Q: The target is a DUF882 domain-containing protein: MQRREFLKAMLIGCSSLGRPAVAQENRREPSVIWMSRGNEQYQFDIATQAGYLTAAYLLRDIRANRQGYPDIRLLKTVAWMQAWLALYGHHVRIDALSGLRTRETNQHTEKAAQNSCHLPDGQGVFRAIDFRTQTIPSDYLGKLAGLLKQGGVGIYQRNFIHIDTGAVIGHNGLPRIWTGA

The starting minibinder is: MKRERLVAALKRYLRKLYGDDYEELILEERFLSDNIARFIYEDPDGDRYELLATWNDDLDEDDPNKILITVTQID

Predicted complex (target, then binder):
Amino acid sequence: MQRREFLKAMLIGCSSLGRPAVAQENRREPSVIWMSRGNEQYQFDIATQAGYLTAAYLLRDIRANRQGYPDIRLLKTVAWMQAWLALYGHHVRIDALSGLRTRETNQHTEKAAQNSCHLPDGQGVFRAIDFRTQTIPSDYLGKLAGLLKQGGVGIYQRNFIHIDTGAVIGHNGLPRIWTGA
Amino acid sequence: MKRERLVAALKRYLRKLYGDDYEELILEERFLSDNIARFIYEDPDGDRYELLATWNDDLDEDDPNKILITVTQID
């Protein structure tokens, strides 16, 4: 079951980035993530089946105890941010706060949008993560994410950011970058 | 207690990914040091992985960040 869904998510994610899924030929592209959720932490390679499944586990809807399929482009964005910070001497763990939200969990989440990228699509793919790091403030993380132009970026005063792989430009013609409380 | 917690963390990981029959997948179990436990396992598709559970001596015993699990495909 999980193998078939992992392969499906791999094909969807790779096509959306416009690059072939030949990870060995692109071994300079970041694919290793160091991530926590709650009291668990893992280092894993999203180019491997076990690594992708580890990400799906960490980013599950904990309230509903449901796993979904993180968009591979979302995971690659996280890997790029972590690798970029490491290139400049900042070896930071991604402390994930939210990933998949079922509709029930989204309705119980304070200030959550009804059409959030945290919600799965018809294939079970979700496209958003909320996270922080212990040492890099959220406004710097948000500026870095904004430069990658992979989707929306929310910068929150509670010292975390939201990133997604939805539309880069909003209906108002401006980049989807916002601040929140 | 350290070694038991490292092994328990590796087993918990495998159970979450592969279910209750996870022990059938384990090919090797050993300690590389007092701070590092290693499993080698083969998934149902024949892919082989190294799992390392690493103990962080700089943190309190009850710190939730005490153990890091690193997953690397080796075959």

Nothing here comes from an experiment, as structures and outcomes alike are computed predictions. What does L to V at position 68 of the binder do?

A: Computed binding drops sharply. L68, on the binder's fourth strand, rests against the target's Q41 and Y42, whereas the valine mutant cannot be placed reliably on the target. Valine is also hydrophobic, but may be too short to fill that space.

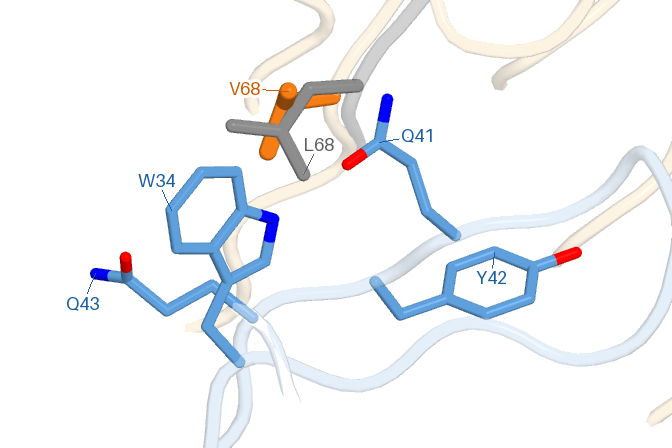
L to V at position 68, with the old side chain gray, the new one orange, and target W34, Q41, Y42 and Q43 blue. In every panel, a dashed line is a polar contact in that particular model; a bond that most other predictions lack is treated as absent in the text.

Q: And L to D at position 68?

A: That is predicted to be very harmful, and no dependable binding arrangement emerges. A short, charged side chain probably suits the surface of target Q41 and Y42 poorly.

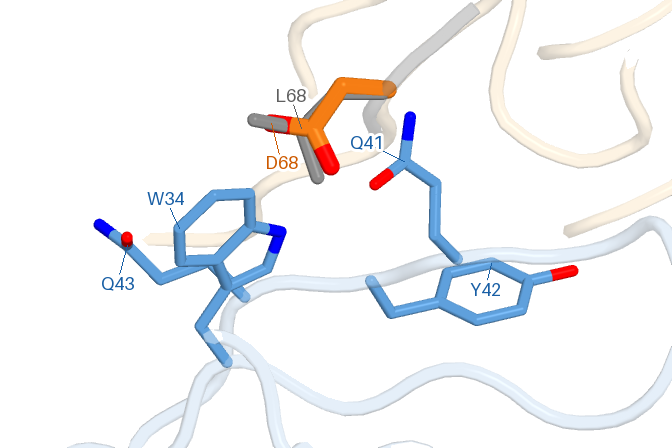
L to D at position 68, overlaid on the earlier pose beside target W34, Q41, Y42 and Q43.

Q: What about L to A at position 68?

A: This mutant also underperforms badly in silico, with its placement uncertain. Together, the three replacements suggest that the position needs leucine's reach as well as its nonpolar character, and L68 stays.

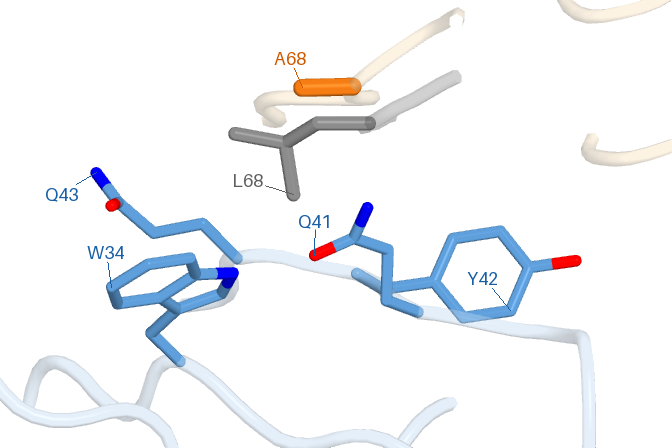
L to A at position 68, with target W34, Q41, Y42 and Q43.

Q: Along the same strand, how does T to N at position 70 fare?

A: Computed binding goes far down. T70 only grazes target Q43, yet the mutant has no trustworthy pose. So light a contact hardly explains the loss; perhaps the beta-branched threonine holds the strand in shape better than asparagine.

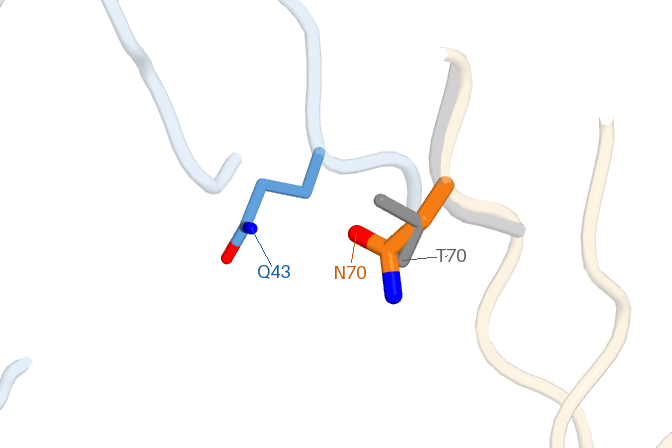
T to N at position 70, overlaid on the earlier pose near target Q43.

Q: What happens with V to D at position 71?

A: It is predicted to be severely harmful, so the starting sequence remains the best design so far. V71 makes a backbone-to-backbone hydrogen bond with target Q43, while the mutant cannot be positioned with confidence. Aspartate has the same backbone atoms but is a poor strand former, which may upset the pairing.

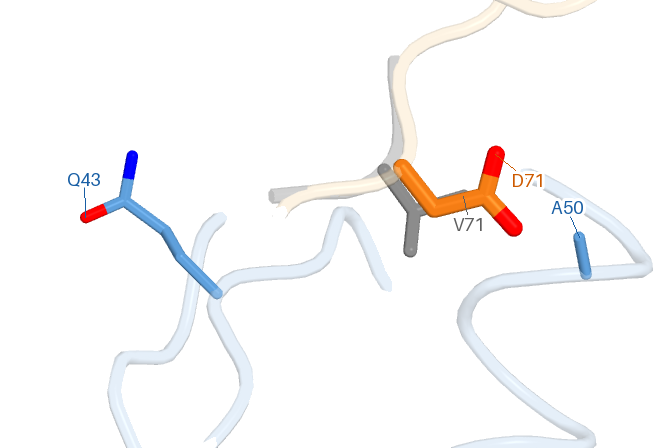
V to D at position 71, overlaid on the earlier pose with target Q43 and A50.

Q: What about E to K at position 24, in a loop?

A: This mutant outperforms the start in silico and becomes the best design so far. Neither residue keeps a stable contact with the target, so contacts do not explain the gain. The shift toward positive charge might act at longer range.

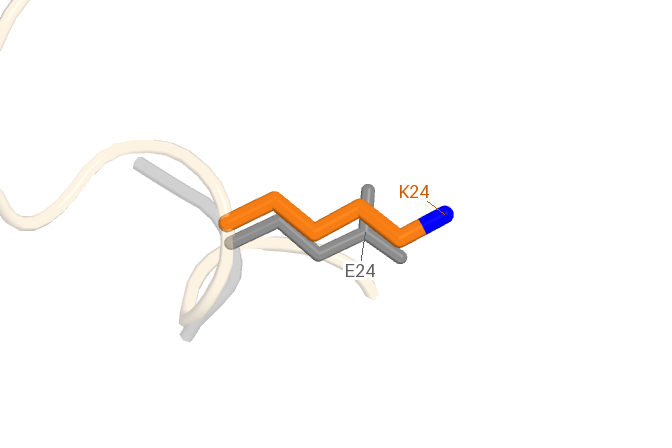
E to K at position 24, with no target residue near enough to show.

Q: With K24 kept, what does D to N at position 45 do?

A: Computed binding goes up, and the edit is carried forward. In this loop, aspartate only brushes target Q49, whereas asparagine hydrogen-bonds to it. Either the new bond or the removal of a negative charge could be responsible.

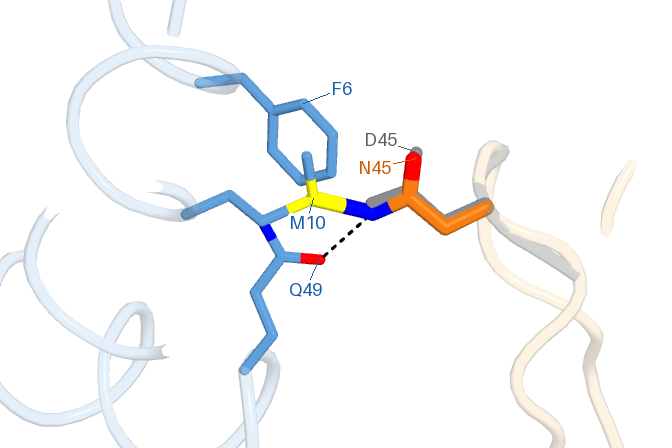
D to N at position 45, with the old binder overlaid on the new pose near target F6, M10 and Q49.

Q: And the same exchange elsewhere, D to N at position 58?

A: It is predicted to be harmless but brings no gain, so D58 stays. This loop position has no lasting target contact in either form. Evidently, removing a negative charge does not help everywhere.

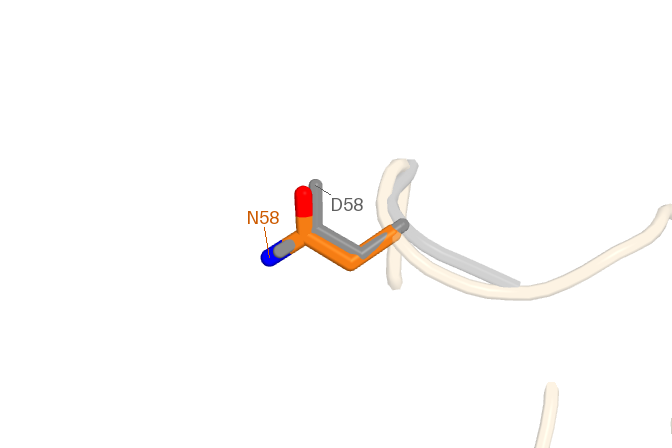
D to N at position 58, with no target residue within drawing range.

Q: What comes of N to G at position 45?

A: Computed binding is about level, and N45 is retained. Glycine gives up the hydrogen bond to target Q49 at no clear cost, which suggests that the earlier gain owes more to losing aspartate than to forming that bond.

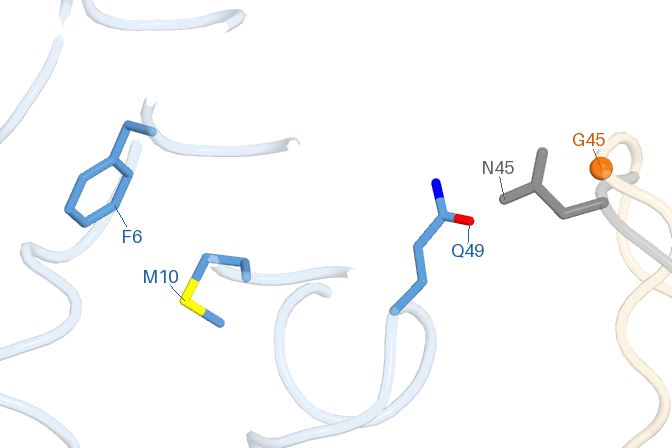
N to G at position 45, with target F6, M10 and Q49.

Q: In the binder's first helix, how does Y to W at position 13 do?

A: It underperforms the best design so far by a wide margin in silico. Tyrosine lies against target Y42 and T54 and hydrogen-bonds to T54. Tryptophan keeps Y42 and reaches target A50, but loses T54, and binder I69 loses its backbone bond to target Q41.

New contacts elsewhere do not compensate: binder K16 gains a salt bridge to target E40 and a hydrogen bond to target Y57, and binder L17 meets A50. The larger ring, lacking a hydroxyl, may seat the helix less favorably.

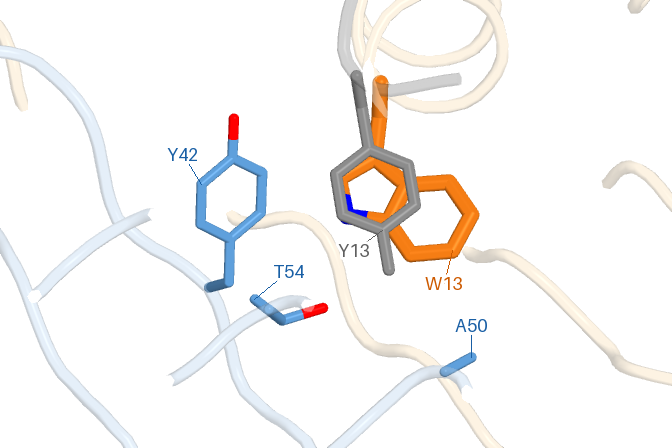
Y to W at position 13, with target Y42, A50 and T54.

Q: What about Y to F at position 49, on the third strand?

A: Computed binding falls steeply. Both rings sit against target T48 and A50, but phenylalanine cannot make tyrosine's hydrogen bond to the A50 backbone. Since only the hydroxyl is removed, that bond is probably an important anchor.

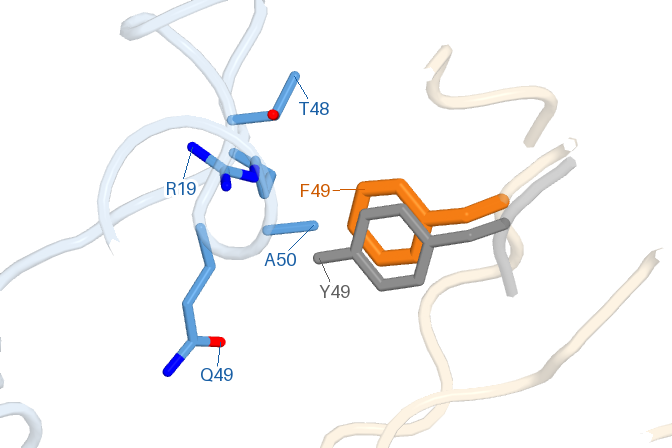
Y to F at position 49, with target R19, T48, Q49 and A50.

Q: And Q to L at position 73, on the fourth strand?

A: The edit is predicted to be neutral and is not kept. Either side chain leans on target T48, so this contact does not seem to need glutamine's amide.

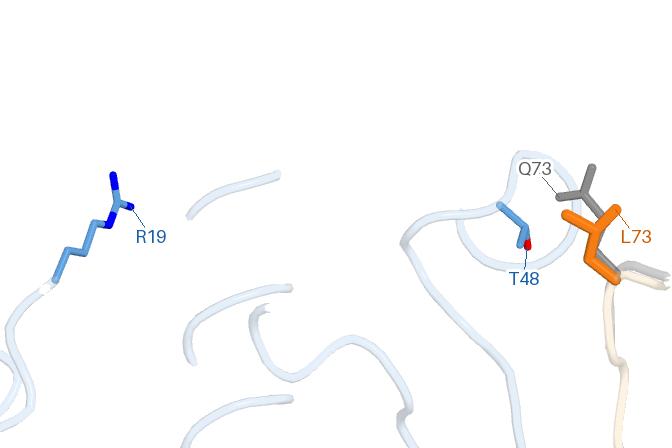
Q to L at position 73, with target R19 and T48.

Q: Back in the first helix, what does Y to E at position 18 do?

A: It is predicted to be highly harmful. Tyrosine only skims target A50, while glutamate forms a salt bridge with target R4 and binder L17 gains contact with A50. These contacts do not account for the loss; the aromatic ring may support the binder's own fold.

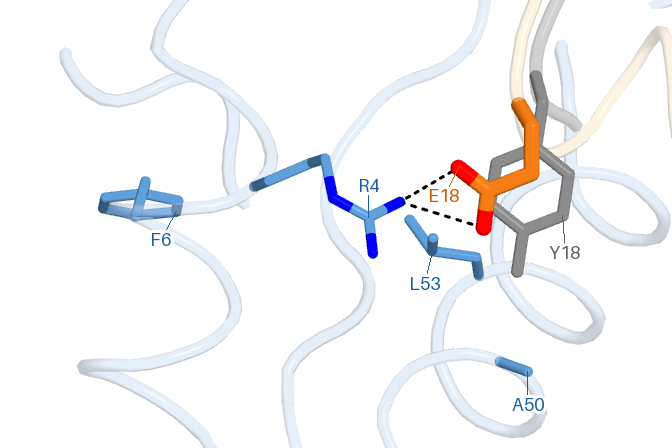
Y to E at position 18, with target R4, F6, A50 and L53.

Q: How does N to Y at position 65, in the loop before the fourth strand, fare?

A: It is predicted to be helpful and joins K24 and N45. Asparagine hydrogen-bonds to target R93. Tyrosine instead spreads over target S36, N39, Q41 and R93 and hydrogen-bonds to the backbone of G38, while its own backbone keeps the bond to Q41. The broad ring with a polar tip plausibly covers this patch more fully.

Elsewhere, binder K16 gains a hydrogen bond to target Y57, and binder V71 settles against target F44. Binder Y13 loses its packing against target T54, and binder I69 its backbone bond to Q41.

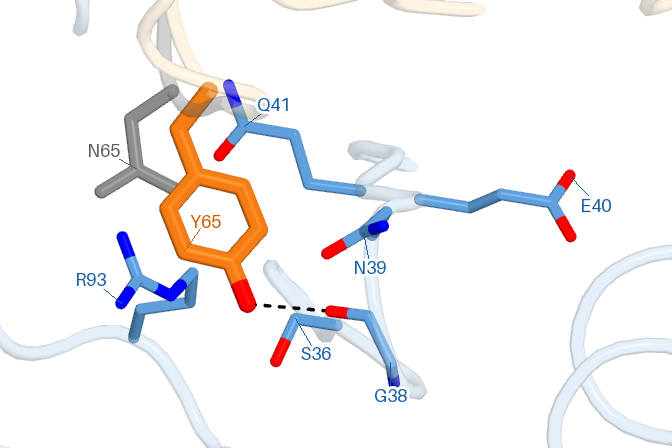
N to Y at position 65, with the old binder overlaid on the new pose among target S36, G38, N39, E40, Q41 and R93.

Q: What about Y to F at position 41, on the binder's second strand?

A: Computed binding hardly moves, and the tyrosine stays. Its faint contact with target A50 fades with phenylalanine, so this hydroxyl appears dispensable, unlike that of binder Y49.

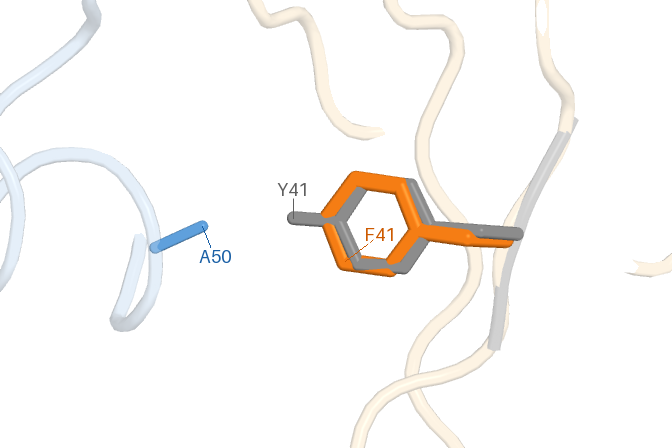
Y to F at position 41, with target A50.

Q: Which design is best overall?

A: The one combining E to K at position 24, D to N at position 45 and N to Y at position 65, which far outperforms the start in silico. Its sequence is: MKRERLVAALKRYLRKLYGDDYEKLILEERFLSDNIARFIYEDPNGDRYELLATWNDDLDEDDPYKILITVTQID

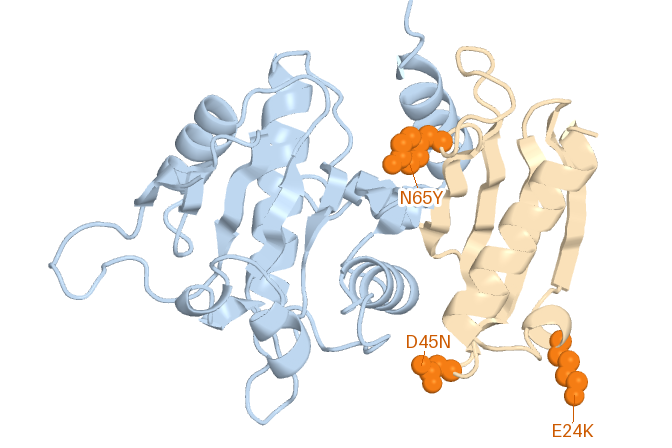
The final complex, with the target pale blue, the binder pale orange and the side chains that differ from the start as orange spheres.

Q: What does this target want from a binder?

A: The predictions favor a binder strand whose backbone hydrogen-bonds to target Q41 and Q43, with leucine at 68 and strand-forming threonine and valine at 70 and 71. Around it they favor three binder tyrosines that both pack and hydrogen-bond: Y13 at target Y42 and T54, Y49 at target A50, and Y65 at the target loop containing G38 and N39. They also prefer lysine to glutamate at binder position 24, and an uncharged residue to aspartate at 45.

They weigh against shortening the binder's L68, placing aspartate at 68 or 71, enlarging Y13 to tryptophan, removing the Y49 hydroxyl, or trading the Y18 ring for glutamate, even when a new salt bridge appears.